Shaping a nanobody against a CdiI immunity protein

The target is a CdiI immunity protein domain from Enterobacteriaceae. The site is mostly helical, mixing small and nonpolar side chains with polar and charged ones. All structures and outcomes here come from comparing computed models, not from measurement.

Target sequence: MINKFLDHLMAAYFNQDYDLFGETIEEVMEEYLKCEGPEHAKGLIEDCNNFINRNEDVELEFLNLYRFDFDPSLWGITAKQFLTMISAQACRYLDAEK

Starting nanobody: QVQLVETGGGLVQPGGSLKLSCAASGSTSSIVEMGWYRQAPGKQRELVATMLEDIGTISEDSVKGRFTISRDNAKNTVYLQMNSLKPEDTAVYYCNAVTLRGSFESYWGQGTQVTVSS

Structure prediction before any mutation:
């Protein structure tokens, strides 16, 4: 699977029912990291890094894969900004788990 | 590698103001996000505010409207303006930077003490 951890995050936490886990991206990510733990945080960071670096058009590819789960433009951000935000939060989570 | 130096902490009376600064040095071109965290005695470290490019986010309603995050891109410095300070804001405030260079990496400063007491 190319985006195993990112796919899981999008399908399970940032789907059309994402408000069950929080009202903001940060709150949804807090619930994800709490429930899934460090291994998923590490995998998510790698998936986001690869997604940003391997795709010529990050915005189009994010839309193609995840348009039925989550649209960052509704939050006033780009897909690259979204992927950067969640990766940064996951990095900080891993530092705190030390 | 990135080094972070916080300044601006201190002792202030309730209702007072402080402005924290965090200057980044080293491989600063790879920084994608900087932010402020705080840790009160006996509590876990909590996010206060982040600055992603030109997008600043304040994490909690309790500081919304009182705290403002800003950045000087030319100096690789982020600021936290803290107004209407309360005893509950007493904590060590830490600067954090996240870089993307091959992979995402996180860096922390040593922290600066903010004490709000009469």
């Amino acid at each position: 699977m190319i985006n195993k951890f990112l796919d899981h995050l999008m399908a399970a936490y940032f789907n059309q029912d994402y408000d069950l886990f929080g009202e903001t991206i940060e709150e949804v990510m807090e619930e994800y990291l709490k429930c899934e733990g460090p291994e998923h945080a590490k995998g998510l960071i790698e998936d986001c890094n690869n997604f940003i670096n391997r795709n010529e058009d990050v915005e189009l590819e994010f839309l193609n894969l995840y348009r039925f789960d989550f649209d960052p433009s509704l939050w006033g951000i780009t897909a690259k900004q979204f992927l950067t935000m969640i990766s940064a939060q996951a990095c900080r989570y891993l530092d705190a788990e030390k | 590698q990135v080094q972070l130096v916080e300044t601006g902490g201190g002792l202030v009376q309730p209702g007072g103001s402080l402005k924290l600064s965090c200057a980044a040095s080293g491989s600063t071109s790879s920084i994608v996000e900087m932010g402020w965290y705080r840790q009160a005695p006996g509590k876990q470290r909590e996010l206060v505010a982040t600055m992603l490019e030109d997008i600043g986010t304040i994490s909690e309603d309790s500081v919304k409207g009182r705290f403002t995050i800003s950045r000087d891109n030319a100096k690789n410095t982020v600021y936290l303006q803290m107004n209407s300070l309360k005893p509950e804001d007493t904590a060590v405030y830490y600067c954090n930077a996240v870089t993307l260079r091959g992979s995402f990496e996180s860096y922390w400063g040593q922290g600066t003490q903010v004490t709000v007491s009469s």

Numbering runs sequentially along each chain, without an antibody scheme. Every mutation is in the binder and is made on the current lead, initially the starting nanobody.

Problem: Trial 1 changes Leu100 to Arg and Arg101 to Thr in CDR3. Leu100 grazes target Asn49, and Arg101 has no steady contact. How does the variant compare with the current lead on predicted binding?

Solution: It is far ahead and becomes the current lead. Arg100 hydrogen bonds to target Asn53 and to Asn49, backbone included, and packs against Ile52. Thr101 makes no steady contact, so arginine's reach and multiple donors probably explain the gain, though neither mutation is tested alone.

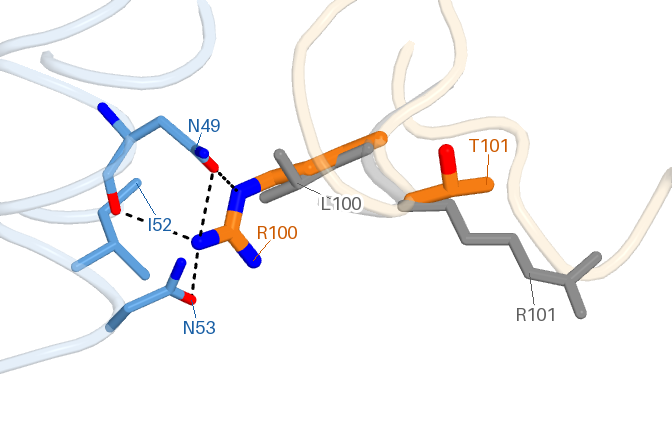
Leu100 to Arg and Arg101 to Thr near target Asn49, Ile52 and Asn53, with old side chains gray, new ones orange and target residues blue. Only one of the repeated predictions is pictured each time, with dashes for its possible hydrogen bonds; the text counts only contacts that most of the models share.

Problem: Trial 2 changes Glu105 to Phe and Ser106 to Gln in CDR3. Glu105 brushes target Cys91, while Ser106 packs against it and hydrogen bonds to Asp95. Does this help or harm predicted binding?

Solution: It harms it greatly. No reliable pose emerges, so there are no new contacts to explain the loss.

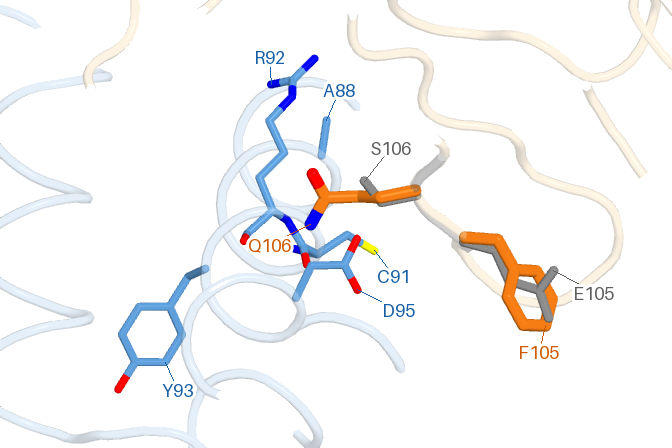
Glu105 to Phe and Ser106 to Gln near target Cys91, Arg92 and Asp95.

Problem: Trial 3 changes Arg100 to Thr and Phe104 to Tyr. Arg100 holds target Asn49 and Asn53, and CDR3's Phe104 lies against Ile45, Asn49, Thr84, Ser87 and Cys91. Does expected affinity fall?

Solution: Yes, sharply, and the binder cannot be placed confidently. Threonine is probably too short for arginine's bonds, and tyrosine's hydroxyl may not fit the ring's snug surroundings.

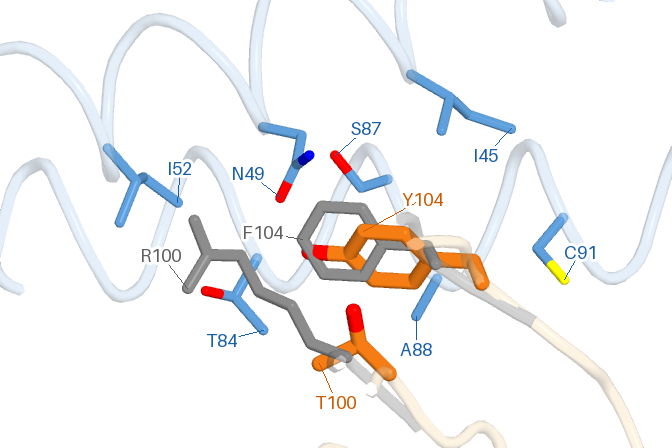
Arg100 to Thr and Phe104 to Tyr near target Ile45, Asn49, Ile52 and Cys91.

Problem: Trial 4 changes Ile55 to Phe in CDR2 and Arg100 to Lys. Ile55 skims target Ile77 and Gln81; Arg100 engages Asn49, Ile52 and Asn53. Does modelled binding go down?

Solution: Yes, it goes down. Phe55 packs against target Ile77. Lys100 bonds to both asparagines but loses the backbone bond and Ile52 packing, suggesting that charge alone cannot replace arginine's broad, flat tip.

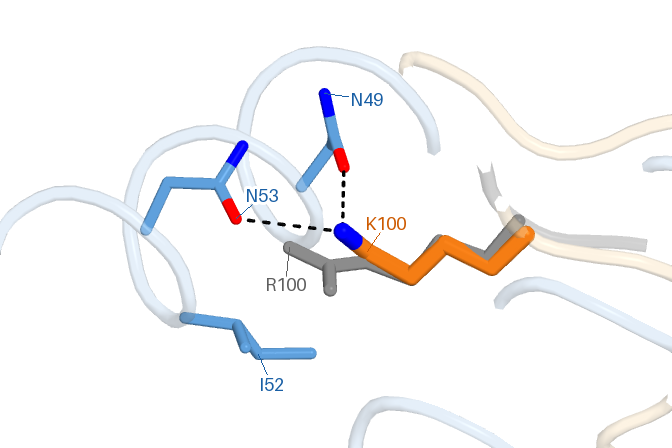
Arg100 to Lys beside target Asn49, Ile52 and Asn53.

Problem: Trial 5 changes Leu52 to Phe in CDR2 and Arg100 to Lys. Leu52 covers target Gln81, Thr84 and Met85; Arg100 engages Asn49, Ile52 and Asn53. Is a colleague right to expect poorer binding?

Solution: Yes, the prediction is far poorer. Phe52 keeps leucine's partners, but Lys100 again lacks arginine's extra contacts, and framework Trp108 loses its hydrogen bond to target Asp95. Lysine, shared with the previous trial, is the likelier cause.

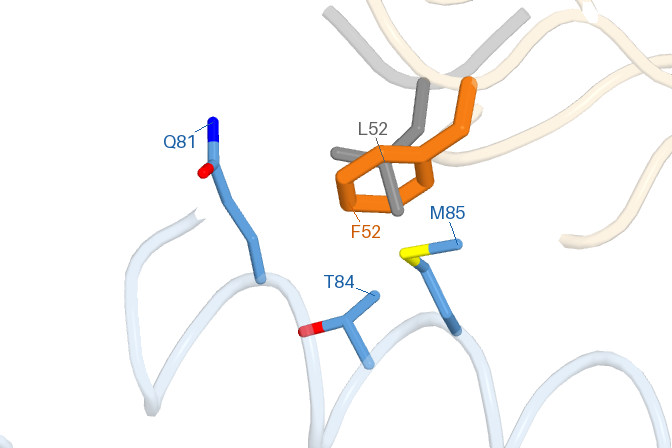
Leu52 to Phe beside target Gln81, Thr84 and Met85.

Problem: Trial 6 changes Val32 to Thr in CDR1 and Ser106 to Thr. Val32 rests on target Thr84, and Ser106 contacts Cys91 and Asp95. Where does predicted binding stand against the current lead?

Solution: Far behind, with no trustworthy pose. Threonine makes a nonpolar contact more polar at 32 and adds a branch at 106; either could be responsible.

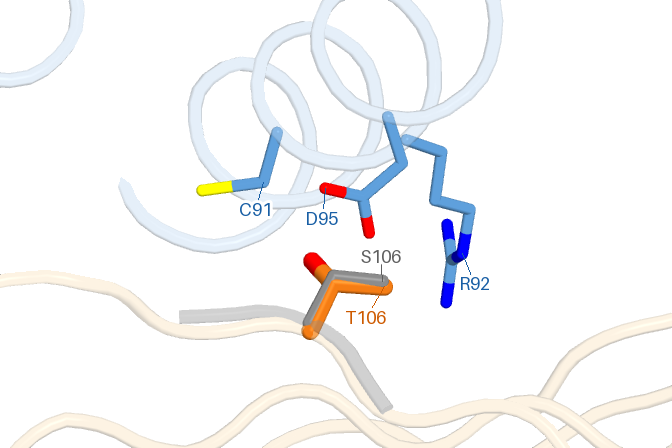
Ser106 to Thr near target Cys91, Arg92 and Asp95.

Problem: Trial 7 changes Leu52 to Phe and Ser106 to Met. Leu52 covers target Gln81, Thr84 and Met85, while Ser106 contacts Cys91 and Asp95. Is modelled binding helped or harmed?

Solution: Helped, and both mutations join the current lead. Phe52 keeps the same partners, perhaps covering them more fully. Met106 packs against target Asp95 in place of serine's hydrogen bond. Binder Thr50 gains contact with target Arg92, though contacts with Glu26 are lost. The two mutations' shares cannot be separated.

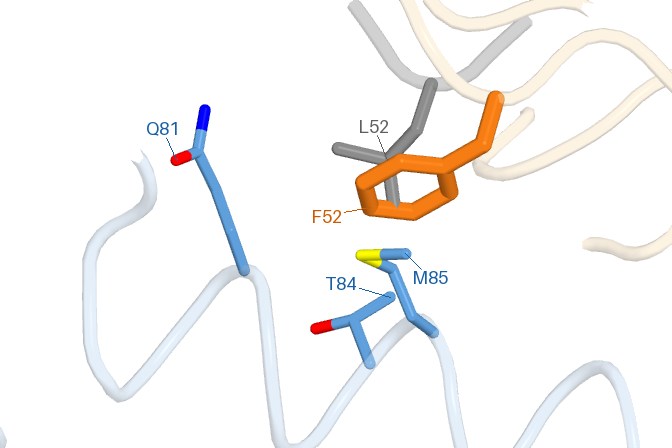
Leu52 to Phe against target Gln81, Thr84 and Met85.

Problem: Trial 8 changes Ile55 to Ala and Thr57 to Gly in CDR2. They only graze target Ile77 and Glu26, respectively. Does this reduce predicted affinity?

Solution: Yes, greatly. Ala55 brushes target Gln81, and Gly57 has no steady partner. Binder Glu53 loses its hydrogen bond to Gln81, and Glu33 its packing against target Ala88. Trimming these side chains may loosen the loop and disturb its neighbours.

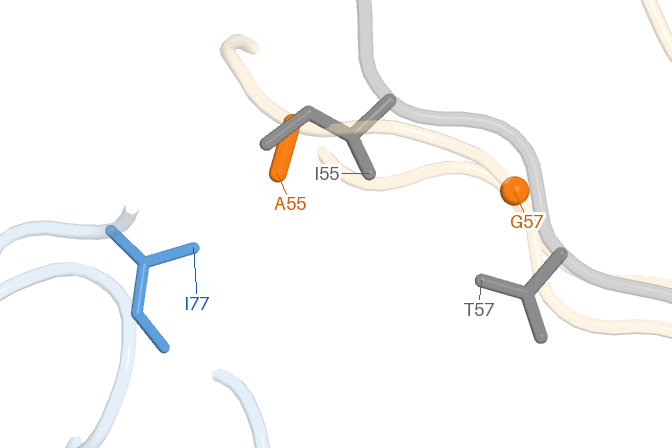
Ile55 to Ala and Thr57 to Gly, with target Ile77.

Problem: Trial 9 changes Met34 to Gln in CDR1 and Phe104 to Leu. Met34 skims target Arg92; Phe104 packs against Ile45, Asn49, Ser87 and Cys91. Does computed binding drop?

Solution: Yes, steeply, leaving no dependable pose. Leucine may underfill the ring's space. Position 34 usually faces a nanobody's core, where glutamine could also be costly.

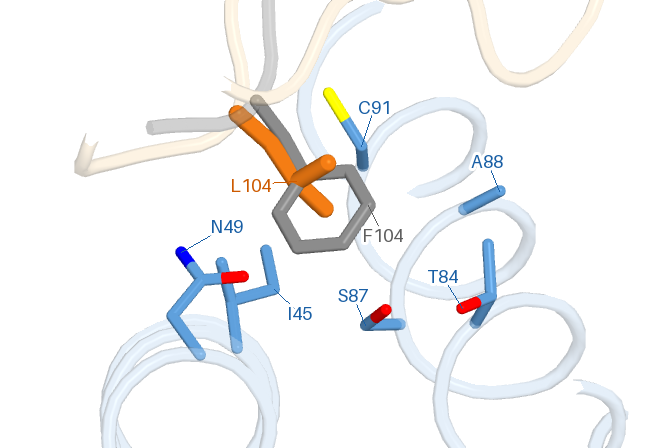
Phe104 to Leu among target Ile45, Asn49, Ser87 and Cys91.

Problem: Trial 10 changes Phe52 to Thr and Ile55 to Leu. Phe52 covers target Gln81, Thr84 and Met85, and Ile55 brushes Ile77. A colleague predicts weaker binding. Do you agree?

Solution: Yes, it is predicted to be far weaker, and its placement is uncertain. Small, polar threonine probably leaves the patch around target Met85 uncovered, although Leu55 may contribute.

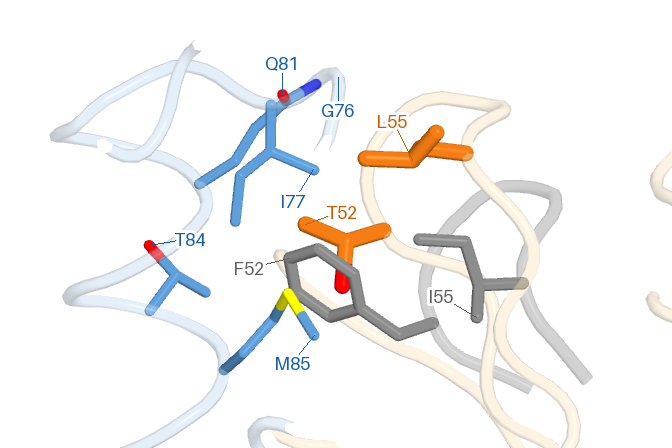
Phe52 to Thr and Ile55 to Leu near target Ile77, Gln81, Thr84 and Met85.

Problem: Trial 11 changes Phe52 to Leu and, in CDR3, Gly102 to Asn. Phe52 covers target Gln81, Thr84 and Met85; Gly102's backbone hydrogen bonds to Asn49. How does modelled binding compare with the current lead?

Solution: It falls far behind. Both positions keep their contacts, but binder Arg100 loses its bond to the target Asn49 backbone and sits near the like charge of Lys80. Leu52 served in earlier leads, so Asn102 may be distorting CDR3.

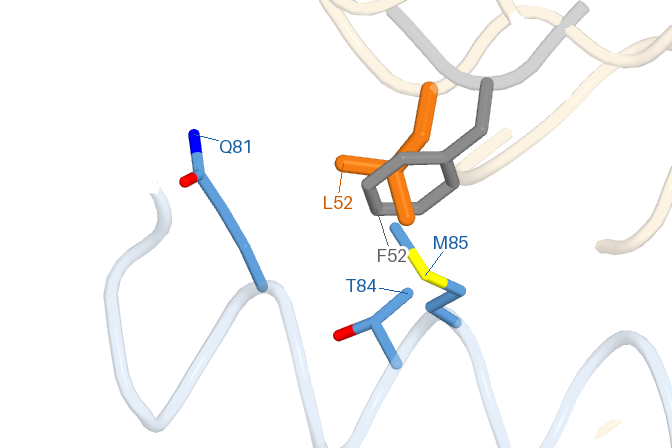
Phe52 to Leu beside target Gln81, Thr84 and Met85.

Problem: Trial 12 changes Thr57 to Met and Ser59 to Gln in CDR2. Both old residues just reach target Glu26. Does this help or harm expected binding?

Solution: Neither, really, and the current lead stays. Met57 still only grazes target Glu26, while Gln59 hydrogen bonds to it. A neutral partner at this edge may offer little more than water does.

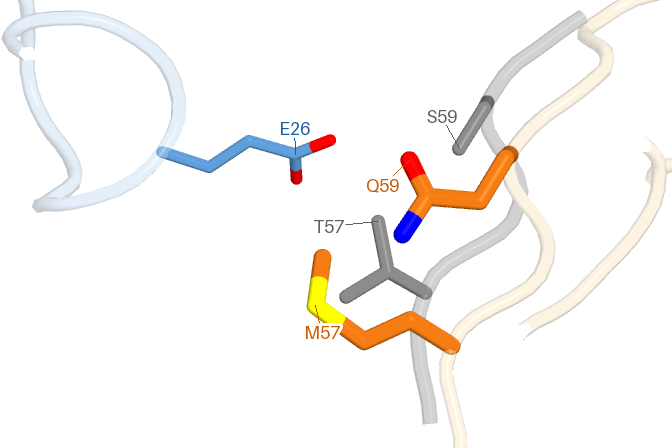
Thr57 to Met and Ser59 to Gln beside target Glu26.

Problem: Trial 13 changes Glu33 to Asp in CDR1 and Gly102 to Leu. Glu33 packs against target Ala88 and forms a salt bridge with Arg92; Gly102's backbone bonds to Asn49. Is predicted affinity reduced?

Solution: Yes, severely, and no convincing pose remains. Aspartate may be too short for the bridge, and the loop may need glycine's flexibility at 102.

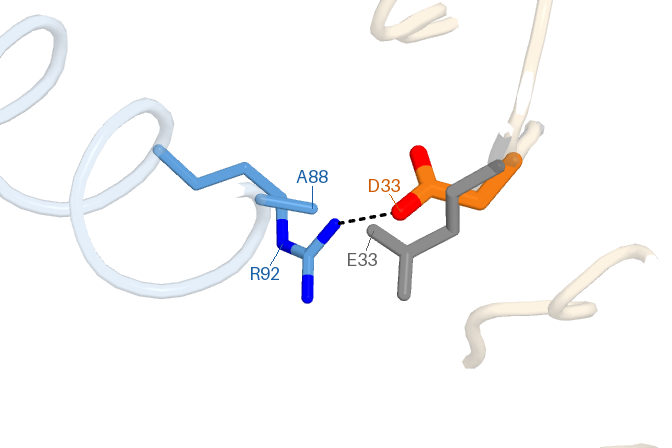
Glu33 to Asp near target Ala88 and Arg92.

Problem: Trial 14 changes Ser103 to Arg and Phe104 to Leu in CDR3. Ser103 brushes target Asn49, and Phe104 packs against Ile45, Asn49, Ser87 and Cys91. Does modelled binding decline?

Solution: Yes, a great deal, without a reliable pose. Leu104 has now fared poorly with two different companions, suggesting that the aromatic ring matters.

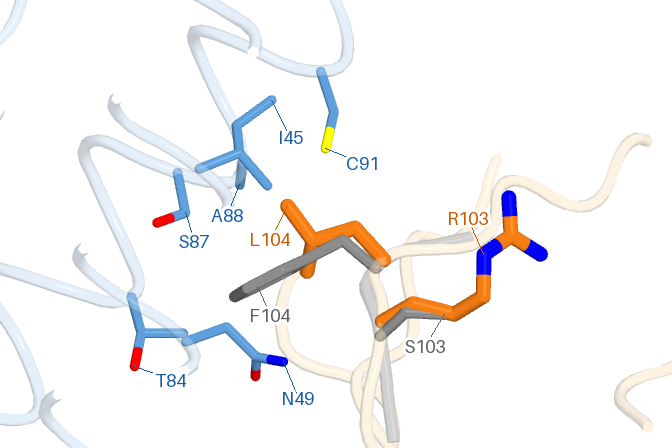
Ser103 to Arg and Phe104 to Leu near target Ile45, Asn49, Ser87 and Cys91.

Problem: Trial 15 changes Arg100 to Gln and Met106 to Ser. Arg100 engages target Asn49, Ile52 and Asn53, and Met106 lies against Asp95. Is a colleague's forecast of poorer binding borne out?

Solution: Yes, it is predicted to be far poorer. Ser106 regains its hydrogen bond to target Asp95, but Gln100 bonds only to Asn49. Losing arginine's wider network is probably the main cost.

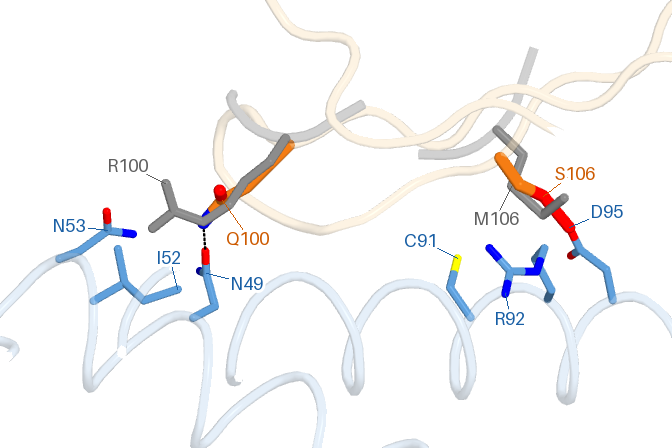
Arg100 to Gln and Met106 to Ser near target Asn49, Ile52, Asn53 and Asp95.

Problem: Trial 16 changes Val32 to Tyr and Gly35 to Glu in CDR1. Val32 rests on target Thr84, and Gly35 skims Arg92. How does predicted binding measure up to the current lead?

Solution: It trails badly, with no settled pose. Both replacements are much larger and may crowd the target helix, outweighing any attraction between Glu35 and target Arg92.

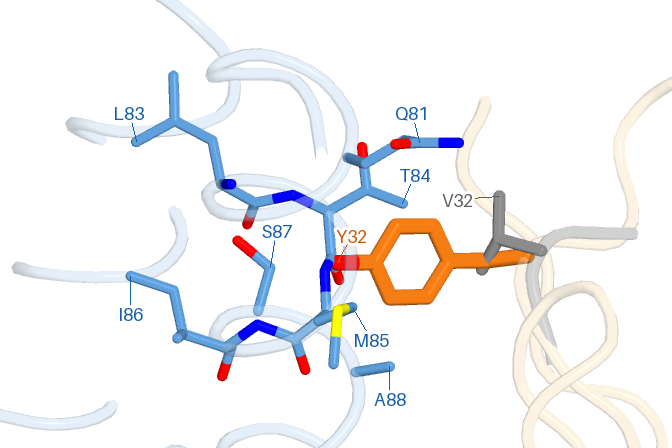
Val32 to Tyr near target Gln81, Thr84, Met85 and Ala88.

Problem: Trial 17 changes Phe52 to Ile and Ser103 to Lys. Phe52 covers target Gln81, Thr84 and Met85; Ser103 grazes Asn49. Is expected binding helped or harmed?

Solution: Greatly harmed, and the pose is unresolved. Isoleucine, like threonine, branches near the backbone and may fit worse than leucine or phenylalanine. A long, positive residue at 103 is also a repeat suspect.

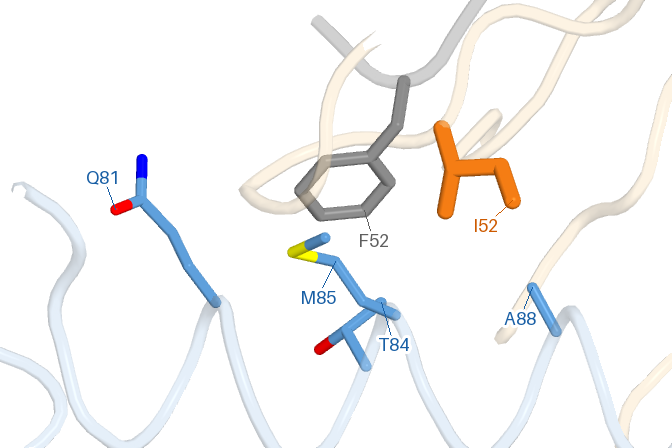
Phe52 to Ile near target Gln81, Thr84 and Met85.

Problem: Trial 18 changes Met34 to Glu and, in CDR3, Val98 to Phe. Met34 brushes target Arg92, and Val98 packs against Ala88 and Arg92. Does computed affinity suffer?

Solution: Yes, heavily. Glu34 has no steady partner. Phe98 packs against target Ser87, Ala88 and Cys91, while binder Glu33 loses its Ala88 contact. The ring may crowd its neighbours, or Glu34 may unsettle the core.

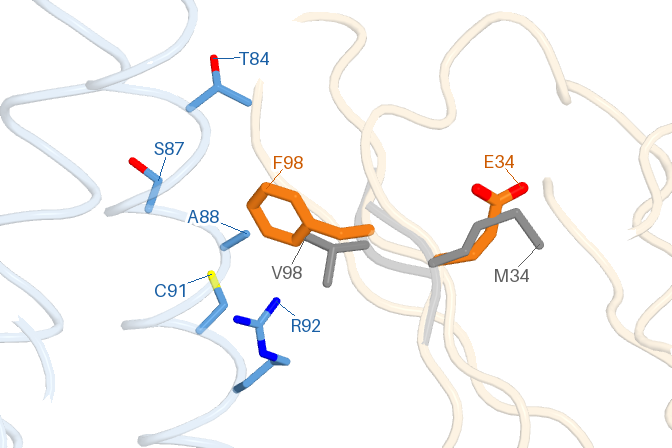
Met34 to Glu and Val98 to Phe near target Ser87, Ala88, Cys91 and Arg92.

Problem: Trial 19 changes Thr57 to Arg and, in CDR3, Asn96 to Tyr. Thr57 grazes target Glu26, and Asn96 hydrogen bonds to Arg92. Does predicted binding go down?

Solution: No, it goes up, and both mutations enter the current lead. Arg57 packs against target Glu26 and forms a salt bridge, supplying the charge Met57 lacked. Tyr96 and framework Tyr37 pack against target Arg92, though hydrogen bonds to it are lost. Aromatic rings suit arginine's flat cation, so both mutations plausibly contribute.

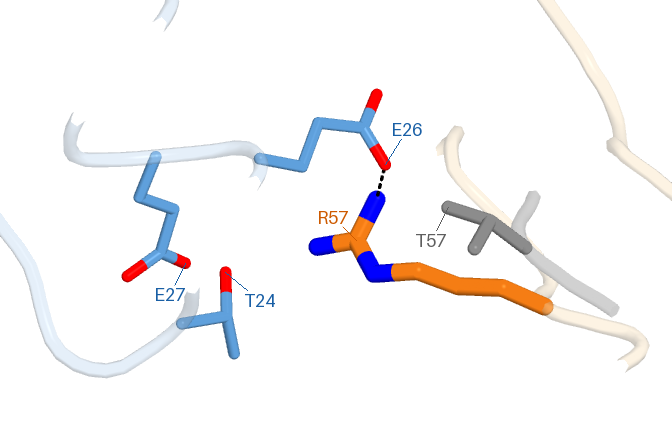
Thr57 to Arg near target Thr24, Glu26 and Glu27.

This variant is the best overall, carrying Phe52, Arg57, Tyr96, Arg100, Thr101 and Met106. Its interface is confidently modelled, and its predicted binding is far better than the starting nanobody's.

Final nanobody: QVQLVETGGGLVQPGGSLKLSCAASGSTSSIVEMGWYRQAPGKQRELVATMFEDIGRISEDSVKGRFTISRDNAKNTVYLQMNSLKPEDTAVYYCYAVTRTGSFEMYWGQGTQVTVSS

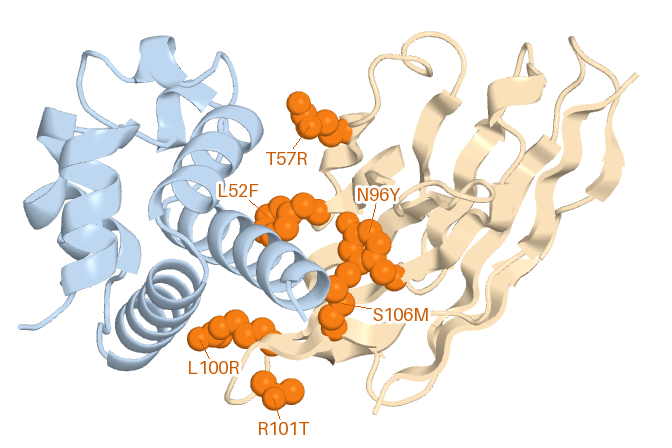
The final complex, with the target pale blue, the binder pale orange and side chains that differ from the start as orange spheres.

What does this target want? Because mutations came in pairs, each preference is an inference. The predictions favor binder Arg100 across target Asn49, Ile52 and Asn53, a flexible Gly102, and Phe104 between target Ile45, Ser87 and Cys91. They favor a broad nonpolar side chain such as Phe52 over target Gln81, Thr84 and Met85, with compact valines at binder positions 32 and 98. The target's charges each get suitable partners: Arg92 takes binder Glu33, Tyr37 and Tyr96, Glu26 takes binder Arg57, and Asp95 takes binder Met106 and Trp108.

The predictions discourage replacing binder Arg100, Gly102 or Phe104, branching near the backbone at 52, long positive residues at 103, polar replacements for Met34, extra bulk at 32, 35 or 98, and trimming 55 and 57 together.